Fitting a nanobody to a helical site on a zinc-finger protein

This site mixes oily side chains, which favor burial, with acidic ones, which need water or polar partners. A binder has to accommodate both on the helices of the target, a zinc-finger domain-containing protein from Anaerolineae. Every verdict on binding here comes from computed structures and scores, and none from experiment.

Target sequence, possibly one domain of the protein: MSEDCMLNVSQVKKLVRTIVAFRHDEMTCEICFHALDRYVEMTLEGKNAAEAMPLVQSHLQGCTECGEEFQALLEALKAIEDAHEG

Starting nanobody: EVQLLESGGGLVQPGGSLRLSCAASGRIGIILRMAWFRQAPGKERELVSEILLTGKINYADSVKGRFTISRDNSKNTLYLQMNSLKPEDTAVYYCNANIWQRRQAYNYWGQGTLVTVSS

Predicted starting complex, target first:
């Protein structure tokens, strides 16, 4: 647990990030999903979505499920644009 | 589940105008694409116009300059303004939406609304 009285700052930061990321996944996944249409739209337009929507960007980096959701959504939209002439 | 309900169809004279509406209701995820299709008796269903999440709009050649598609995102409602109507526009008009429902997209269709253009 502790090799010394000094809390390992790196270990504490990692633990805090893990706890926050887990709570982010549970508490904000619905909110993130609600914002994904705007975030994806900006991304496809070449705008800086991360700068405009920093809370969404932070959640996508900390939540594996929402990050995978974002990537899948982005791929689906690109496929629709490529196939819209069908 | 999502439900699409069309309205605004009817009987109109050549040269007239109609405005179709399609209201989406239910557990609406992310609307990737909304579109109007039409099917005349004895013909295959054809795309009339579509609008993508990015705002990109496409029209069938036969309706360009006469029809205008639009969407009100706050009401999840799709519109089709049809001007300079011709007898060949007579068809059942269907609303179609491709909606992302967590992890994948699903296609939804309305029941259709009849547009008749006749003297």
């Amino acid at each position: 647990m502790s090799e010394d009285c000094m809390l390992n700052v790196s270990q504490v930061k990692k633990l805090v990030r893990t706890i926050v990321a887990f709570r982010h996944d549970e508490m904000t996944c619905e909110i993130c999903f609600h914002a994904l249409d705007r975030y994806v739209e900006m991304t496809l337009e070449g705008k800086n979505a991360a700068e405009a929507m920093p809370l969404v960007q932070s959640h996508l980096q900390g939540c594996t499920e929402c990050g995978e959701e974002f990537q899948a959504l982005l791929e689906a939209l690109k496929a629709i644009e490529d196939a819209h002439e069908g | 589940e999502v439900q699409l309900l069309e309205s605004g169809g009817g009987l109109v004279q050549p040269g007239g105008s109609l405005r179709l509406s399609c209201a989406a209701s239910g557990r609406i995820g992310i609307i990737l694409r909304m579109a109007w299709f039409r099917q005349a008796p004895g013909k295959e269903r054809e795309l009339v116009s579509e609008i993508l999440l990015t705002g990109k709009i496409n029209y069938a050649d036969s309706v360009k300059g006469r029809f205008t598609i639009s969407r009100d995102n706050s009401k999840n409602t799709l519109y089709l303004q049809m001007n300079s109507l011709k007898p060949e526009d007579t068809a059942v008009y269907y609303c179609n939406a491709n909606i992302w429902q967590r992890r994948q997209a699903y296609n939804y269709w309305g029941q259709g609304t009849l547009v008749t253009v006749s003297s």

Numbering runs sequentially along each chain, without an antibody scheme. Swaps are always in the nanobody, whose binding loops are CDR1, CDR2 and CDR3, and the residues they contact are the target's. Each variant is compared with the parent sequence, the best design so far.

Problem. In CDR1, Leu32 rests on Leu77 and Ile80. In CDR3, Trp100 lies against Phe33, Glu69, Ala72, Leu73 and Ala76 and hydrogen-bonds to Glu69. What do L32Q and W100A do together?

Solution. The variant is far inferior by the score and has no reliable pose. Both swaps withdraw nonpolar surface from an oily patch, so either could be responsible.

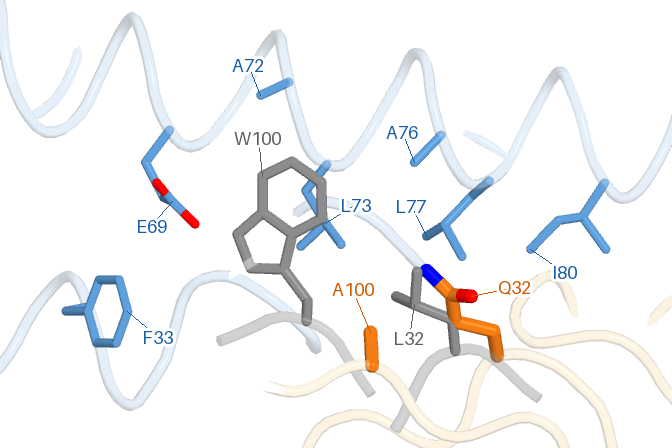
W100A and L32Q near target Phe33, Leu73 and Ile80, with old side chains gray, new ones orange and target residues blue. In every panel, a dashed line is a polar contact in that particular model; some don't hold up in repeat predictions, and the text doesn't count them.

Problem. Ile30 in CDR1 touches Phe33, Leu36 and Asp37, while Leu53 in CDR2 touches Asp37 and Leu77. How does I30L with L53Y fare?

Solution. The score rates it inferior, and its placement is uncertain. Shifted branching or the bulkier ring may spoil the fit.

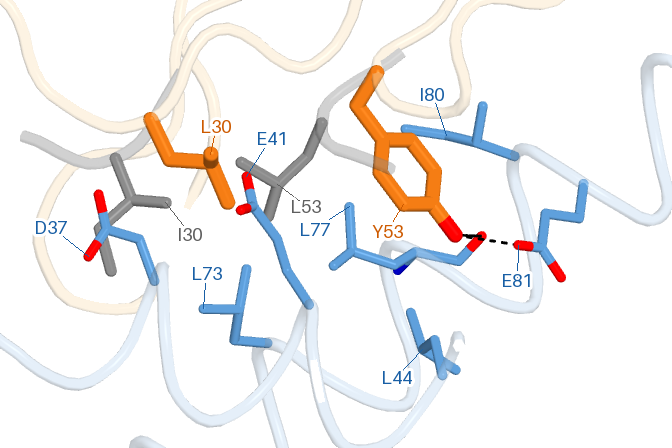
L53Y and I30L beside target Asp37, Leu73 and Leu77.

Problem. Leu32 contacts Leu77 and Ile80. What follows from L32M alone?

Solution. This variant is superior by the score and becomes the parent sequence. Met32 keeps both contacts and adds Leu73 and Ala76, while the binder's Thr54 picks up Glu45. A longer, flexible, nonpolar chain probably follows the helix surface more closely.

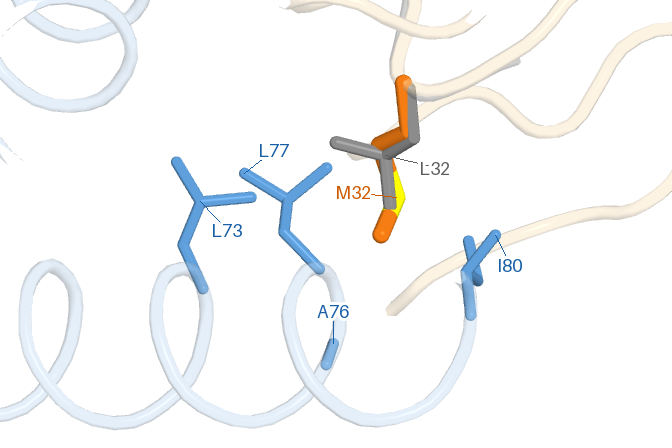
L32M with target Leu73, Ala76, Leu77 and Ile80.

Problem. Asn58 in CDR2 grazes His84. Arg102 in CDR3 forms a salt bridge with Glu30 and leans on Phe33. What comes of N58R plus R102N?

Solution. By the score the pair is superior, and both swaps are carried forward. Arg58 lies against His84 and hydrogen-bonds to its backbone, whereas Asn102 has no lasting contact. The binder's Arg33 gains Ile80, its Thr54 loses Glu45, and its Arg103 trades a backbone hydrogen bond with Glu69 for a bond to the Glu65 backbone. Longer reach at 58 may help, but neither swap is isolated.

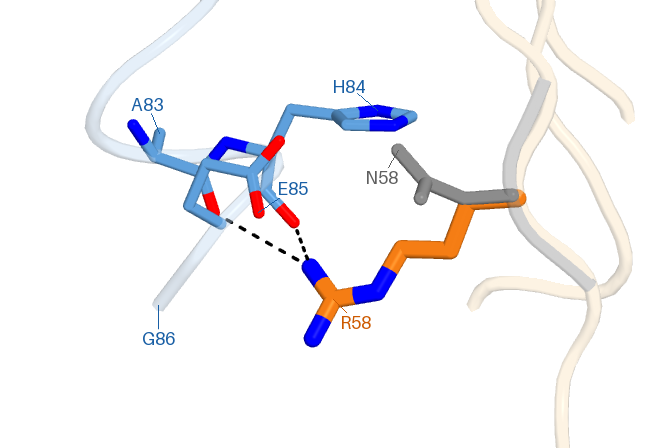
N58R beside target Ala83, His84, Glu85 and Gly86.

Problem. Arg103 in CDR3 bonds to the Glu65 backbone and packs against Glu69 with a salt bridge. What is the effect of R103L?

Solution. The result is far inferior by the score, with no dependable pose. Leucine offers neither a charge nor a side-chain hydrogen bond, which this acidic spot probably needs.

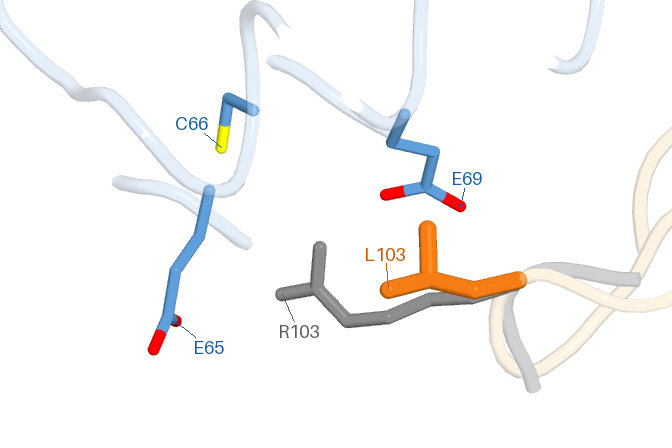
R103L overlaid on the parent's pose, near target Glu65 and Glu69.

Problem. Ile30 meets Phe33, Leu36 and Asp37, and Leu52 in CDR2 meets Glu81 and His84. Where does I30V with L52I rank?

Solution. It comes out inferior by the score. Val30 retains only Asp37, although Ile52 adds Ile80 and the binder's Leu53 reaches Glu41. The lost nonpolar packing at 30 may outweigh those gains.

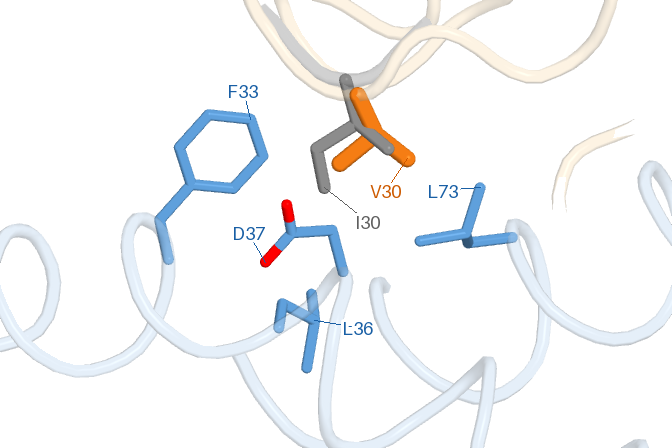
I30V with target Phe33, Leu36, Asp37 and Leu73.

Problem. Ile30 has the same three partners, and Leu53 now touches just Leu77. What happens with I30N and L53R?

Solution. No convincing pose emerges from a variant that is far inferior by the score. Polar groups plausibly suit these largely oily contacts poorly, despite the acids nearby.

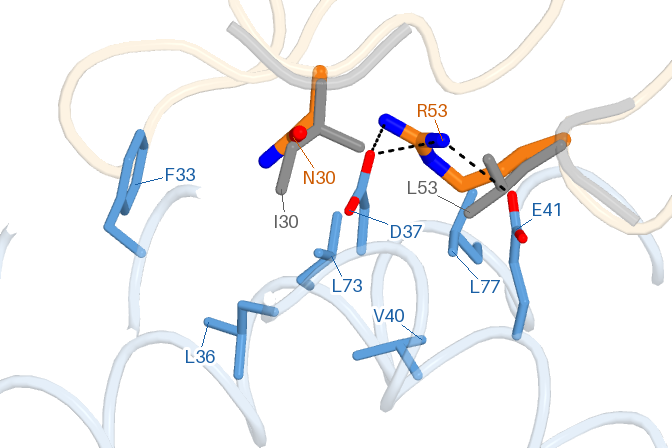
L53R and I30N near target Phe33, Asp37, Glu41 and Leu77.

Problem. Lys56 in CDR2 brushes Glu81 and His84, and Arg58 holds His84 through packing and a bond to its backbone. How do K56L and R58V perform?

Solution. The score marks them far inferior. Leu56 finds no stable partner, Val58 only skims His84, and the binder's Arg33 loses Ile80. Losing the hydrogen bond and two positive charges near acidic residues is a likely cause.

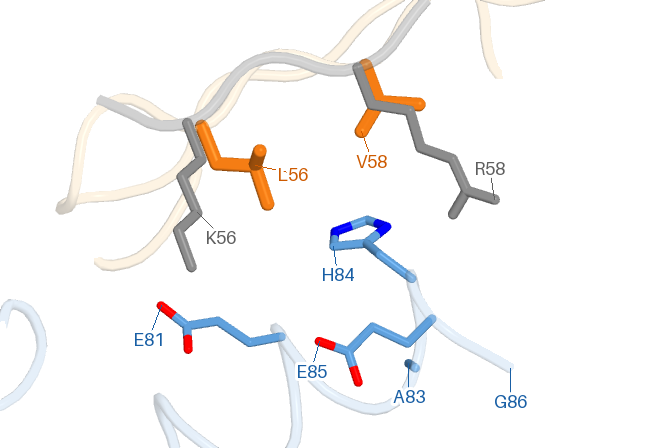
R58V and K56L near target Glu81, His84 and Glu85.

Problem. Ile30 sits on Phe33, Leu36 and Asp37, and Asn98 in CDR3 sits on Ile80. What do I30G and N98Y yield?

Solution. They yield a far inferior score and an unresolved pose. Glycine may leave a hollow, or tyrosine may crowd the interface.

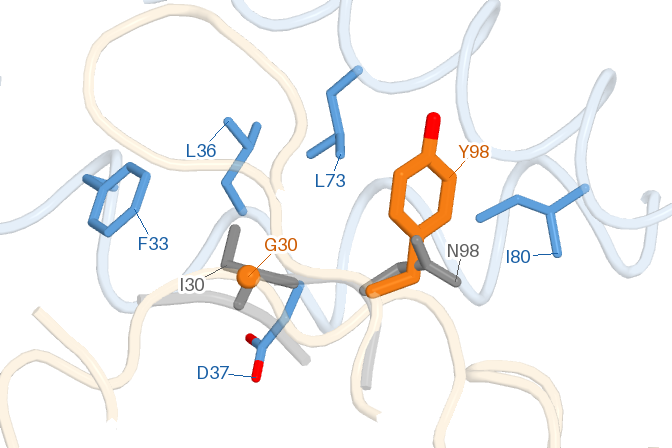
I30G and N98Y overlaid on the parent's pose, with target Phe33, Leu36 and Ile80.

Problem. Thr54 in CDR2 touches Leu44. How does T54K compare?

Solution. Lysine is far inferior by the score, and the nanobody cannot be placed with confidence. With glutamates close by, the contacts offer no explanation.

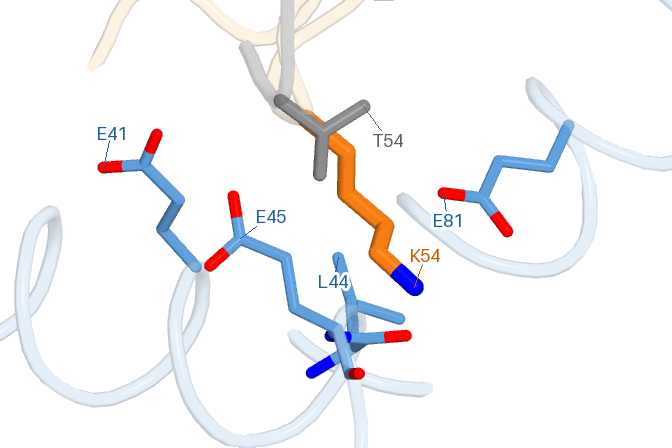
T54K overlaid on the parent's pose, among target Glu41, Leu44, Glu45 and Glu81.

Problem. Glu50 in CDR2 packs against and hydrogen-bonds to His84, and Thr54 touches Leu44. What results from E50L with T54R?

Solution. The combination is far inferior by the score and lacks a trustworthy pose. Leucine cannot keep the hydrogen bond to His84, a possible cause, though the two swaps are not separated.

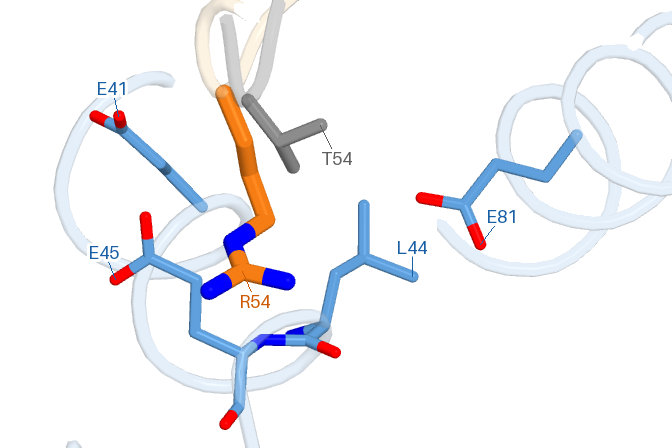
T54R overlaid on the parent's pose, near target Leu44, Glu45 and Glu81.

Problem. Thr54 still rests on Leu44. What does T54S do?

Solution. Removing one methyl group leaves the design far inferior by the score. Ser54 hydrogen-bonds to Glu69, a different part of the site, which suggests a shifted pose. The binder's Ile30 loses Leu36, its Arg33 loses Ile80 and its Trp100 loses Phe33. Packing on Leu44 may help position the loop.

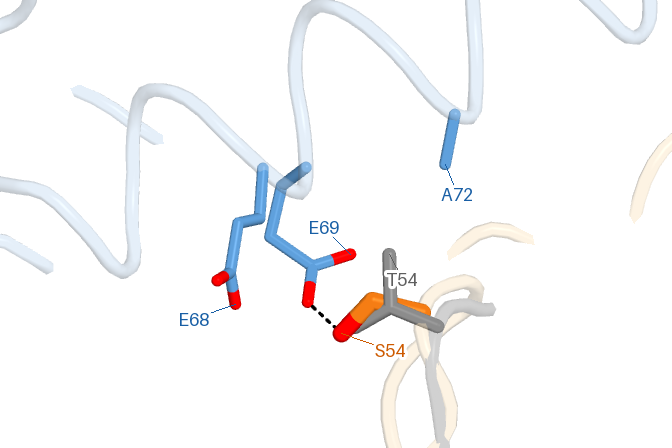
T54S near target Glu68, Glu69 and Ala72, with the old binder overlaid on the new pose.

Problem. Ile30 contacts Phe33, Leu36 and Asp37, and Leu53 contacts Leu77. What about I30E with L53V?

Solution. The score is far inferior and the pose unsettled. Glutamate at 30 could repel Asp37, and valine may fall short of Leu77.

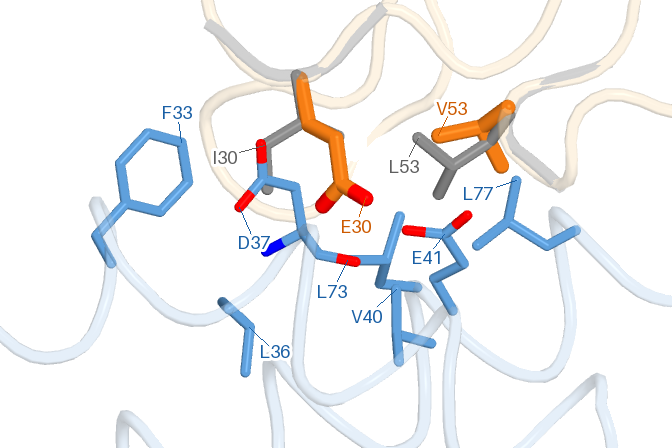
I30E and L53V overlaid on the parent's pose, near target Phe33, Asp37 and Leu77.

Problem. Thr54 touches Leu44, while Arg58 packs on His84 and bonds to its backbone. How do T54R and R58K fare together?

Solution. Superior by the score, this variant becomes the parent sequence. Arg54 packs on Leu44 and Glu45, hydrogen-bonds to the Leu44 backbone and forms a salt bridge with Glu81. Lys58 preserves the His84 contacts, and the binder's Lys56 settles against His84 too. Arginine's branched tip may link partners that lysine at 54 cannot. Yet T54R scores poorly alongside E50L, so its value may depend on keeping Glu50 or on having Lys58.

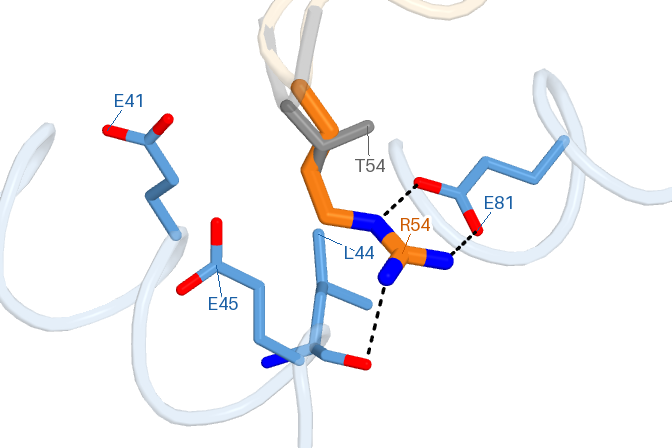
T54R among target Glu41, Leu44, Glu45 and Glu81.

Problem. Ile30 touches Phe33, Leu36 and Asp37, and Arg54 links Leu44, Glu45 and Glu81. What follows from I30W and R54S?

Solution. The pair is far inferior by the score. Trp30 touches Asp37 and Leu73, and Ser54 makes only a hydrogen bond to Glu81. The binder's Met32 loses Leu73 and its Trp100 loses Phe33. The large ring may displace its neighbors, while serine gives up arginine's reach.

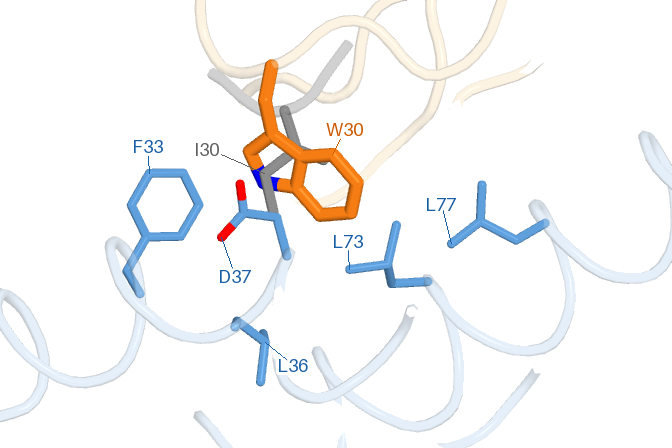
I30W with target Phe33, Leu36, Asp37 and Leu73.

Problem. Ile30 keeps its three partners, and Glu50 packs against and bonds to His84. How does I30L with E50D rank?

Solution. Conservative as both swaps look, the score finds them far inferior. Leu30 exchanges Phe33 and Leu36 for Leu73, and Asp50 keeps the hydrogen bond without the packing. The binder's Met32 loses Leu73 and Ala76, and its Lys56 loses a salt bridge with Glu81. Exact shape and length seem to matter.

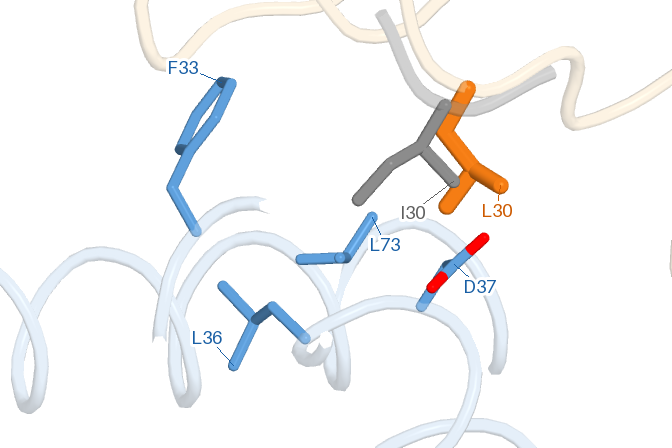
I30L with target Phe33, Leu36, Asp37 and Leu73.

Problem. Ile57 in CDR2 lightly touches His84. Trp100 spans Phe33, Glu69, Ala72, Leu73 and Ala76, bonding to Glu69. What do I57Q and W100M produce?

Solution. The outcome is far inferior by the score, with no clear pose. Methionine lacks tryptophan's broad ring and hydrogen-bond donor, the likelier cause, although I57Q may contribute.

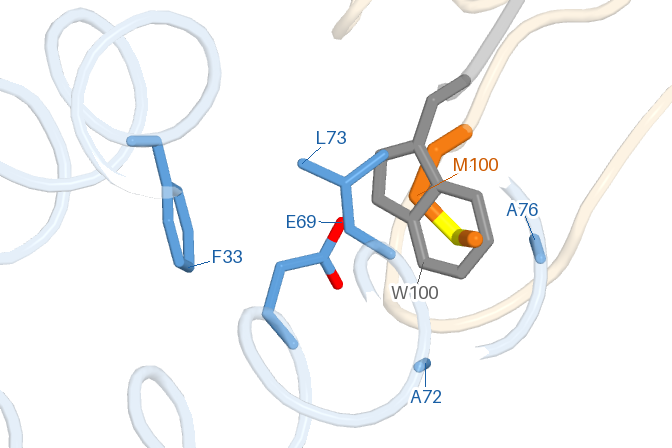
W100M with target Phe33, Glu69, Ala72, Leu73 and Ala76.

The best design overall carries L32M, T54R, N58K and R102N. It is far superior to the start by the score, and its interface is predicted with confidence.

Final nanobody: EVQLLESGGGLVQPGGSLRLSCAASGRIGIIMRMAWFRQAPGKERELVSEILLRGKIKYADSVKGRFTISRDNSKNTLYLQMNSLKPEDTAVYYCNANIWQNRQAYNYWGQGTLVTVSS

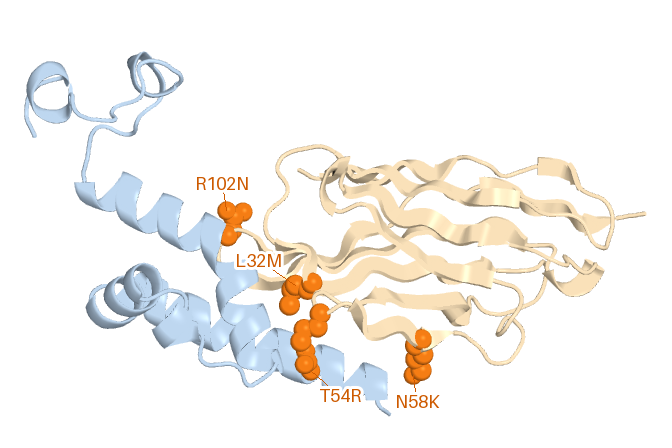
The whole final complex, with the target pale blue, the binder pale orange and side chains that differ from the start as orange spheres.

The predictions favor well-fitted nonpolar side chains over the target's oily patch: binder Ile30 on Phe33 and Leu36, Met32 along Leu73, Ala76, Leu77 and Ile80, Leu53 on Leu77, and Trp100 across Phe33, Ala72, Leu73 and Ala76. Of these, only position 32 is tested alone.

Around that patch they favor long, positive side chains: binder Arg103 by Glu65 and Glu69, Arg54 between Leu44 and Glu81, Lys56 by Glu81 and Glu85, and lysine or arginine at 58 reaching the His84 backbone. The binder's Glu50 supplies a further hydrogen bond to His84. The predictions argue against shrinking, reshaping or adding polarity to the residues at 30, 53 and 100, against nonpolar replacements for the charged contacts, and against assuming that any positive residue will do at 54.